Engineer: What surface does the binder cover on this target, the negative modulator of initiation of replication from Gammaproteobacteria?

The target sequence is MKKIEIDDELYQYIASNTQSIGESASQILRRLLKLDTDTPNLNVTDTEQKEKQSAPEEKKEHKCDNVFNILNKEELAMQKGVVGRFLFILSALHRTHKGIFNKVLDIKGRDRIYFATNKEDLIASGSSTNPKNIMDSGYWVMTNSNTTRKKMMVHEVAISLGYSEDEAEKLRDYL

The starting minibinder, 75 residues long, is SYPFSPDTLPDLEDFRGVVEEGEEDELKNWEENLDTILAKMPPEEAEAYKKVYKKLMKKGKKRIKKKKEEEAKNQ

Predicted complex (target, then binder):
Amino acid sequence: MKKIEIDDELYQYIASNTQSIGESASQILRRLLKLDTDTPNLNVTDTEQKEKQSAPEEKKEHKCDNVFNILNKEELAMQKGVVGRFLFILSALHRTHKGIFNKVLDIKGRDRIYFATNKEDLIASGSSTNPKNIMDSGYWVMTNSNTTRKKMMVHEVAISLGYSEDEAEKLRDYL
Amino acid sequence: SYPFSPDTLPDLEDFRGVVEEGEEDELKNWEENLDTILAKMPPEEAEAYKKVYKKLMKKGKKRIKKKKEEEAKNQ
């Protein structure tokens, strides 16, 4: 038997694919990689093609590659002011770039953090954060700032996610 | 235990920007969080913060009221 080191994210992915209580990681991996198929399984074949299309479903939906394709200015205008628009833009960026959105956690202020995966880390980082959830994302953002700082944050998020300086400036101006 | 200086009240520079920009939802967002801010500081610092906050909030609310009155006249 061989042992491998995997990070916490891969560990949680493998664990989330458990189908039976007491199932080992080897059993899970064999099923996912189709290494132990004693009987031909049309569902496995269909799943493999569906997984390619479903994996592209995540990639296809997140491979809108450009938030401007999903960011509707009319919906944005319906948001209640700057805080609402800020959260709406961040939510759109998360939906477009789910696989790399964790990069926003590296964006920090001088005396407080801006993003976290839980509310408590933001509250602990500074005296005034007023954390809010970025809708449907599992990420939290501080919102006690002025609009100029929120524009800077949108710009830095865009750069972090691979947008050009011109695109980041354009997105910042949507706020 | 956060160090406090009379010359640098926490986060008020952002709040001054909110007041100057005159965005009603930003003012409400700060107001919503005021008690949390005050709870994180010693009473003397909280009292000083509250005095500056009240002055700025009054200024901000006056700007919002004036904006709404002008909009109503133009409708």
């Amino acid at each position: 038997m061989k042992k491998i080191e995997i990070d916490d994210e891969l560990y949680q992915y493998i664990a989330s694919n458990t189908q039976s209580i007491g199932e080992s990681a080897s059993q899970i991996l064999r099923r996912l990689l189709k290494l132990d198929t004693d009987t031909p399984n049309l569902n496995v074949t269909d799943t493999e093609q569906k997984e390619k299309q479903s994996a592209p479903e995540e990639k296809k939906e997140h491979k809108c590659d450009n938030v401007f394709n999903i960011l509707n200015k009319e919906e944005l205008a319906m948001q209640k002011g700057v805080v609402g628009r800020f959260l709406f833009i961040l939510s759109a960026l998360h939906r477009t770039h789910k696989g790399i959105f964790n990069k926003v956690l590296d964006i920090k202020g001088r005396d407080r953090i801006y993003f976290a995966t839980n509310k408590e880390d933001l509250i602990a980082s500074g005296s005034s954060t007023n954390p809010k959830n970025i809708m449907d994302s599992g990420y939290w953002v501080m919102t006690n700032s002025n609009t100029t700082r929120k524009k800077m944050m949108v710009h830095e998020v865009a750069i972090s996610l691979g947008y050009s300086e011109d695109e980041a400036e354009k997105l910042r101006d949507y706020l | 235990s956060y160090p406090f200086s009379p010359d640098t009240l926490p986060d008020l520079e952002d709040f001054r920007g909110v007041v100057e920009e005159g965005e009603e939802d930003e003012l409400k967002n700060w107001e919503e969080n005021l008690d949390t801010i005050l709870a994180k500081m010693p009473p003397e610092e909280a009292e000083a913060y509250k005095k500056v906050y009240k002055k700025l909030m009054k200024k901000g609310k006056k700007r919002i009221k004036k904006k709404k009155e002008e909009e109503a006249k133009n409708q």

Analyst: It covers a patch of loops and helix ends, rich in serine, threonine and asparagine, with several basic side chains and a pair of valines. Two binder helices lie across it. All structures and binding outcomes here are computed, not measured.

Engineer: The first round tries Glu32Leu, in the binder's second helix. What happens?

Analyst: Predicted affinity falls sharply. Glu32 forms a salt bridge with target Lys132, which leucine cannot make. The variant has no reliable placement on the target, so its contacts are unknown.

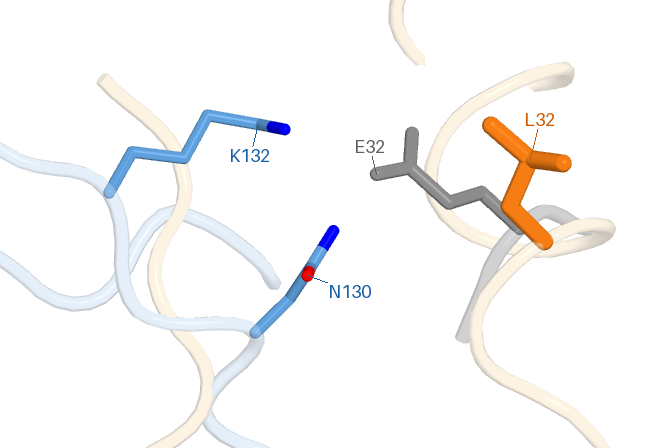
Glu32Leu near target Asn130 and Lys132, with the old side chain gray, the new one orange and target residues blue. Throughout, dashed lines are the polar contacts of just the one model drawn; the discussion ignores those that don't recur across predictions.

Engineer: And Asp25Phe, near the start of that helix?

Analyst: The calculation strongly disfavors it. Asp25 nestles against target Gly81, Val82 and Val83, hydrogen bonding to both valine backbones. A bulky ring may not fit there, though no dependable bound structure emerges to check.

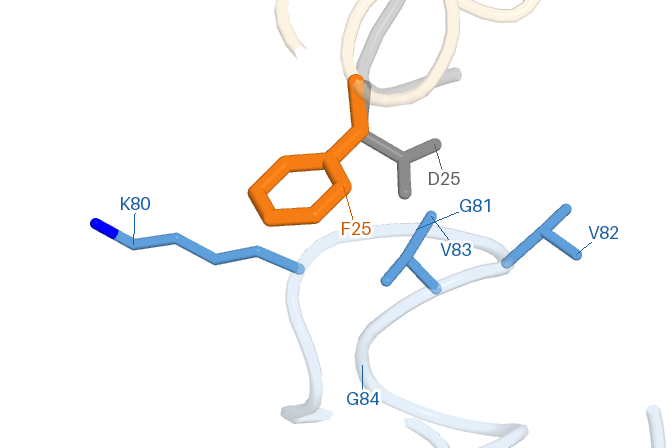
Asp25Phe beside the target stretch from Lys80 to Gly84.

Engineer: What about Pro10Glu, in the first helix?

Analyst: Predicted affinity rises, making this the running best. Proline rests on target Ser127, whereas glutamate forms a salt bridge with target Arg112, despite the like charge of neighboring Asp111. Binder Asp7 also engages Arg112, while binder Asp14 loses its bridge there. The gain could reflect the new pairings or the removal of proline from a helix.

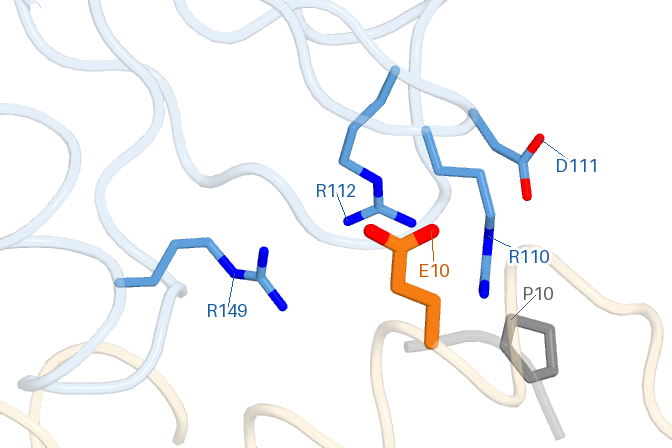
Pro10Glu with target Arg110, Asp111, Arg112 and Arg149.

Engineer: With Glu10 carried forward, how does Glu32Ser fare?

Analyst: It comes out behind in the prediction. In the running best, Glu32 hydrogen bonds to target Asn130 as well as pairing with Lys132. Serine, short and neutral, only grazes Asn130.

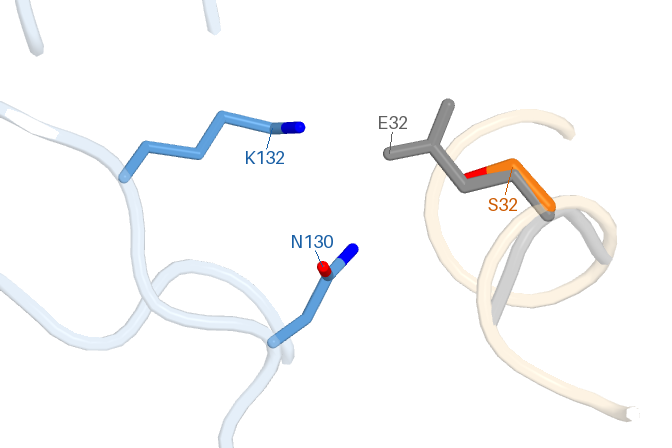
Glu32Ser with target Asn130 and Lys132.

Engineer: What does Asp25Ile do?

Analyst: Predicted affinity is essentially unchanged, so Asp25 stays. Isoleucine gives up the backbone hydrogen bonds and leans on target Lys80 and Val83. Those bonds therefore seem replaceable, suggesting that phenylalanine's problem is size or shape.

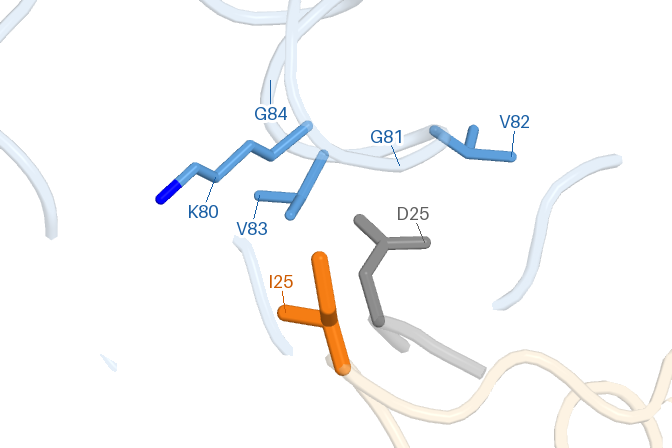
Asp25Ile beside target Lys80 through Gly84.

Engineer: And Asn33Glu, in the second helix?

Analyst: It lands far behind in the prediction, with no trustworthy bound arrangement. Asn33 hydrogen bonds to target Ser128 and sits against Asn130. A longer, charged side chain plausibly suits this neutral polar loop poorly.

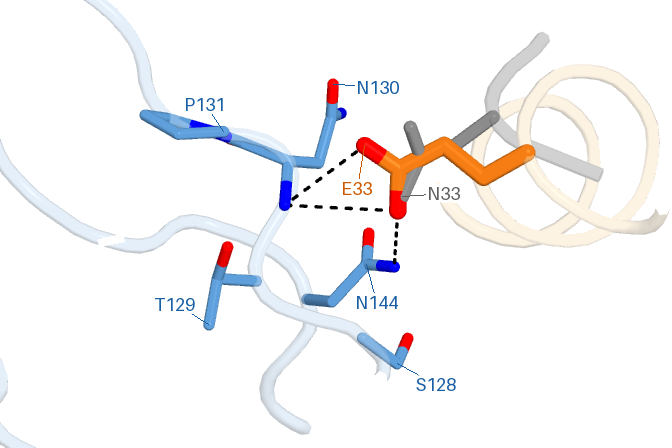
Asn33Glu with target Ser128 through Pro131, and Asn144.

Engineer: Farther along that helix, what about Lys40Ser?

Analyst: The calculation has no real preference, and Lys40 remains. Lysine's hydrogen bonds to the backbone of target Ile123 and Gly126 give way to one between serine and target Ser127. New bonds from binder Trp30 and Asn33 may offset contacts lost by binder Asp7.

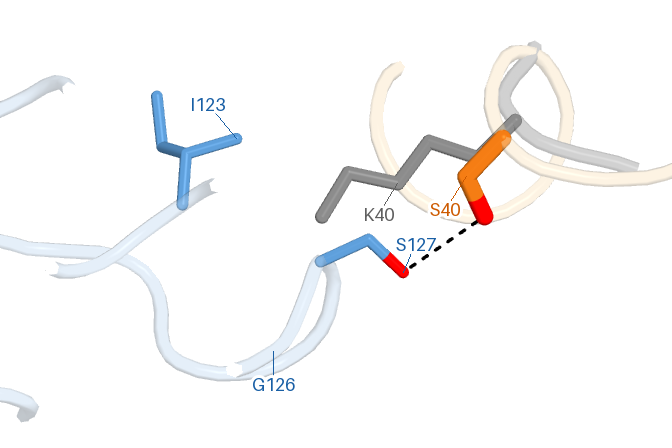
Lys40Ser with target Ile123, Gly126 and Ser127.

Engineer: How does Glu26Ile, early in the second helix, compare?

Analyst: It comes out level in the prediction and is not kept. Glu26 hydrogen bonds to target Thr147 and pairs with Lys150; isoleucine instead contacts target Val83 and Asn144. New salt bridges from binder Glu10 and Glu13 to target Arg149 may compensate.

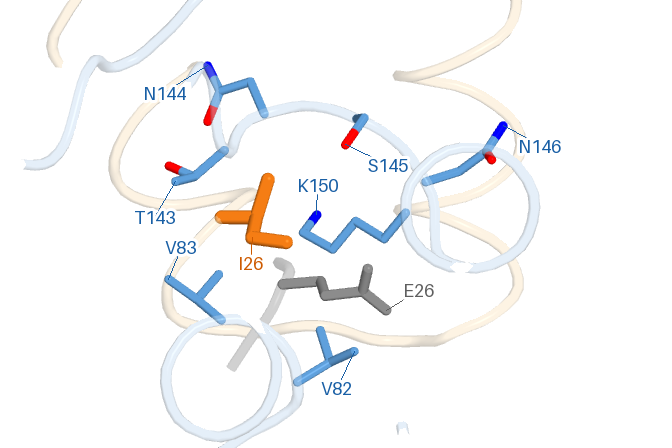
Glu26Ile with target Val82, Val83, Asn144 and Lys150.

Engineer: What happens with Glu32His?

Analyst: Predicted affinity falls. Histidine holds no lasting contact, so the links to target Asn130 and Lys132 disappear. Taken with leucine and serine, this suggests the position needs glutamate's charge and reach.

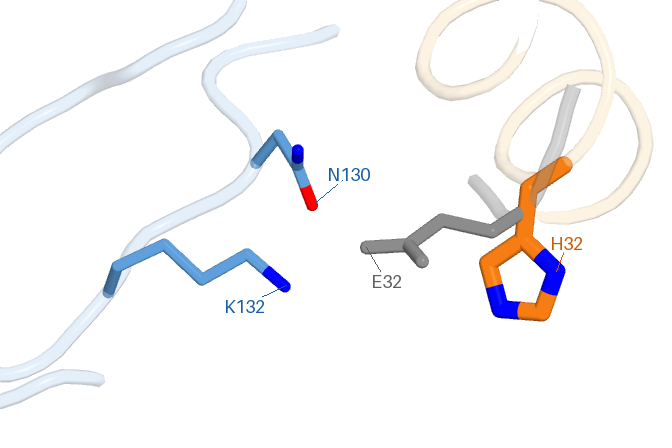
Glu32His with target Asn130 and Lys132.

Engineer: And Asp11Trp, in the first helix?

Analyst: The calculation disfavors it. Asp11 pairs with target Arg112 and hydrogen bonds to the backbone of Ser127 and Ser128. Tryptophan still touches both serines but loses the bridge and backbone bonds, and binder Asp7 also lets go of Arg112. A compact polar group probably fits this loop better.

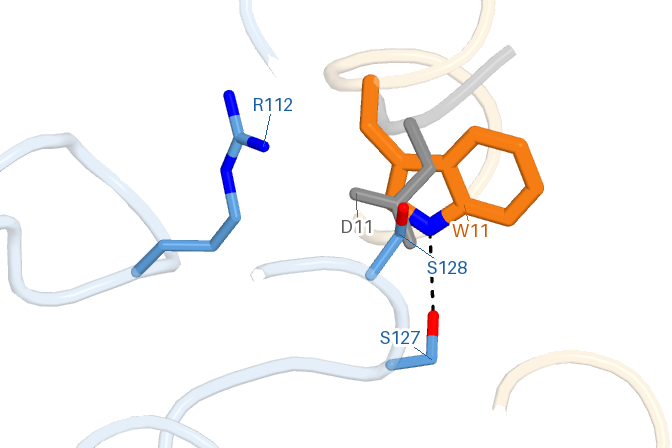
Asp11Trp with target Arg112, Ser127 and Ser128.

Engineer: What does Ile37Thr do in the second helix?

Analyst: It comes out ahead in the prediction and becomes the running best. Isoleucine simply rests against target Ser128. Threonine keeps that contact and adds hydrogen bonds to Ser128 and the Ser127 backbone. Its similarly branched shape with an added hydroxyl likely suits the polar loop, although contacts shift elsewhere too, with binder Glu10 switching from target Arg112 to Arg149.

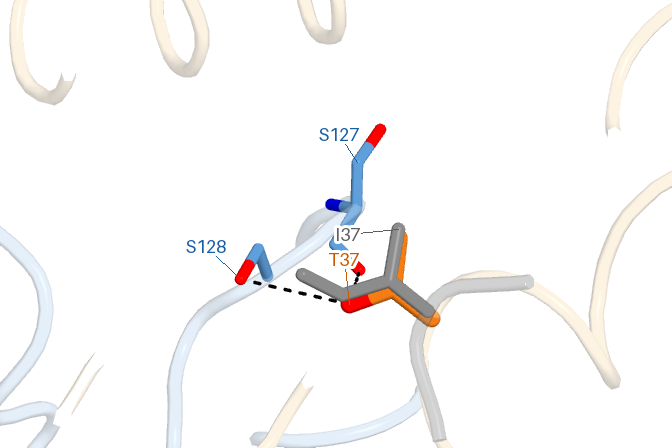
Ile37Thr with target Ser127 and Ser128.

Engineer: With Thr37 in place, what about Glu26Pro?

Analyst: Predicted affinity drops steeply, and the variant cannot be placed with confidence. Glu26 contacts target Val82, Thr147 and Lys150, but since isoleucine is tolerated, losing glutamate seems insufficient to explain this. Proline more likely disturbs the helix backbone.

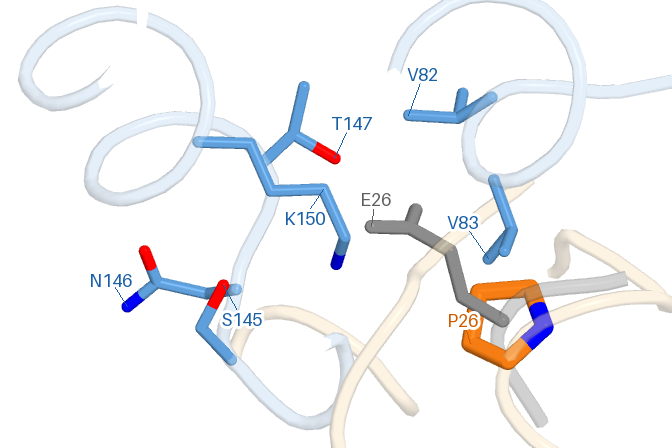
Glu26Pro with target Val82, Val83, Thr147 and Lys150.

Engineer: How does Val18Ala, in the first helix, fare?

Analyst: The calculation favors it, so the mutation joins the running best. Both side chains lie against target Asn146, so the local contacts do not explain the gain. A smaller residue may let the helix resettle: binder Glu10 returns to target Arg112, while binder Asp11 trades its Arg112 bridge for a hydrogen bond to target Ser128.

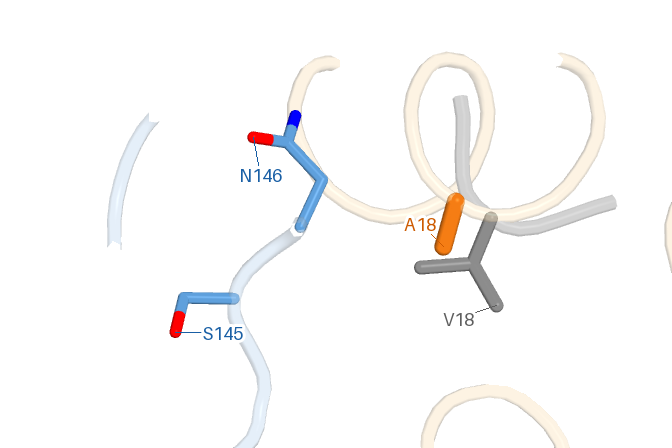
Val18Ala with target Ser145 and Asn146.

Engineer: And Trp30Tyr, in the second helix?

Analyst: Predicted affinity holds about steady, and Trp30 stays. Either ring lies across target Asn144 and Ser145. Tyrosine adds hydrogen bonds there without a clear net benefit, suggesting that the shared packing matters more.

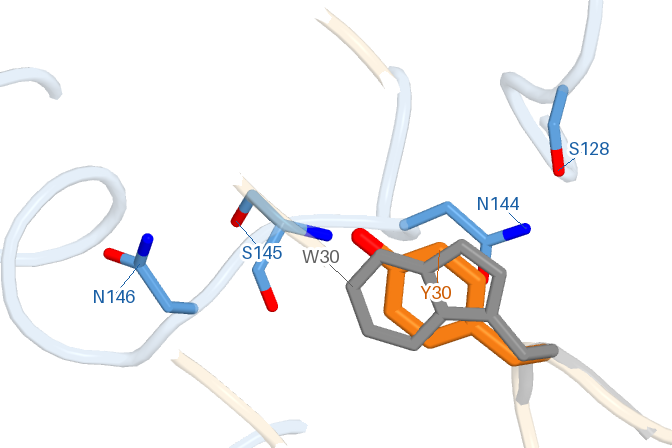
Trp30Tyr with target Ser128, Asn144, Ser145 and Asn146.

Engineer: What about Glu10Gln?

Analyst: It roughly ties in the prediction, leaving Glu10 in place. Glutamine loses the salt bridge to target Arg112 and the bond to the Asp111 backbone, merely brushing Arg149. It also removes the like charge near Asp111, and binder Asp7 picks up Arg112. The earlier gain here may thus owe more to replacing proline than to adding charge.

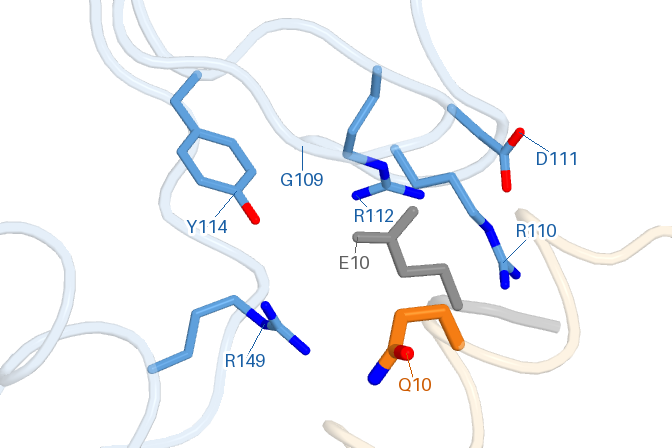
Glu10Gln with target Asp111, Arg112, Tyr114 and Arg149.

Engineer: How does Lys40Gln compare?

Analyst: Predicted affinity hardly moves, so Lys40 is retained. Glutamine makes the same hydrogen bonds to the backbone of target Ile123 and Gly126 and likewise touches Ser127. With serine also tolerated, positive charge appears unnecessary.

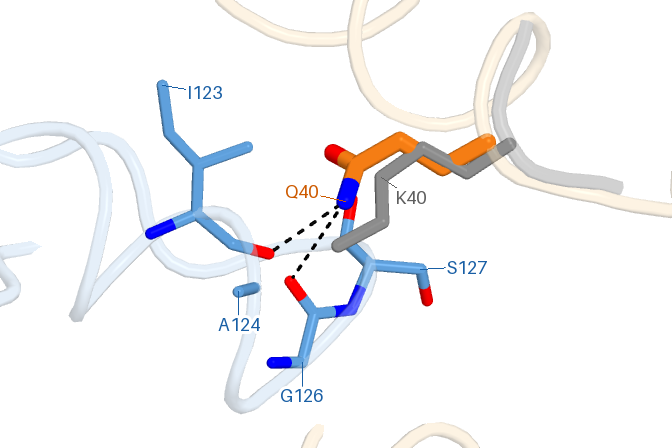
Lys40Gln with target Ile123, Ala124, Gly126 and Ser127.

Engineer: Which design is best overall?

Analyst: The one carrying Pro10Glu, Ile37Thr and Val18Ala. It comes out far ahead of the start in the prediction, with a confidently modelled interface.

Its sequence is SYPFSPDTLEDLEDFRGAVEEGEEDELKNWEENLDTTLAKMPPEEAEAYKKVYKKLMKKGKKRIKKKKEEEAKNQ

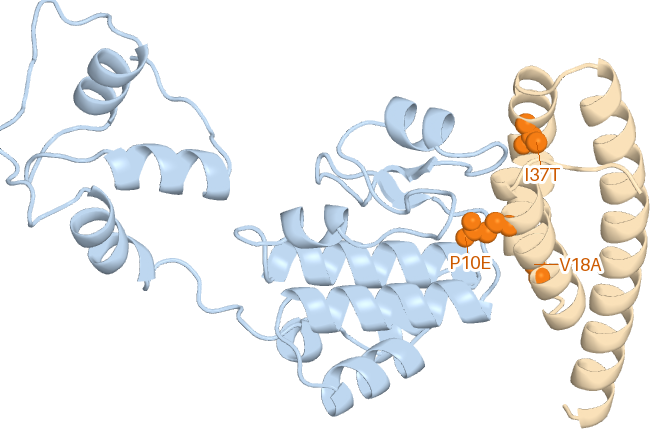
The whole final complex, with the target pale blue, the binder pale orange and side chains that differ from the start as orange spheres.

Engineer: So what does this target want from a binder?

Analyst: The predictions favor a largely polar face, with acids meeting the target's basic residues and hydrogen bonding groups along its loops. On the binder's first helix, Glu10 and Asp14 pair with target Arg112, Asp14 also reaches target Arg149, and Glu21 bonds to target Thr147 and Thr148, though positions 14 and 21 go untested. The calculation prefers aspartate to tryptophan at binder position 11 and alanine to valine at 18, and accepts glutamate or glutamine at 10.

On the second helix, it favors Glu32 facing target Lys132, neutral Asn33 against target Asn130, and Thr37 bonding to target Ser127 and Ser128. Other binder positions allow more choice: aspartate or isoleucine at 25, glutamate or isoleucine at 26, tryptophan or tyrosine at 30, and lysine, glutamine or serine at 40. The predictions argue against proline at 10 or 26, bulky rings at 11 or 25, glutamate at 33, and giving up the acid at 32.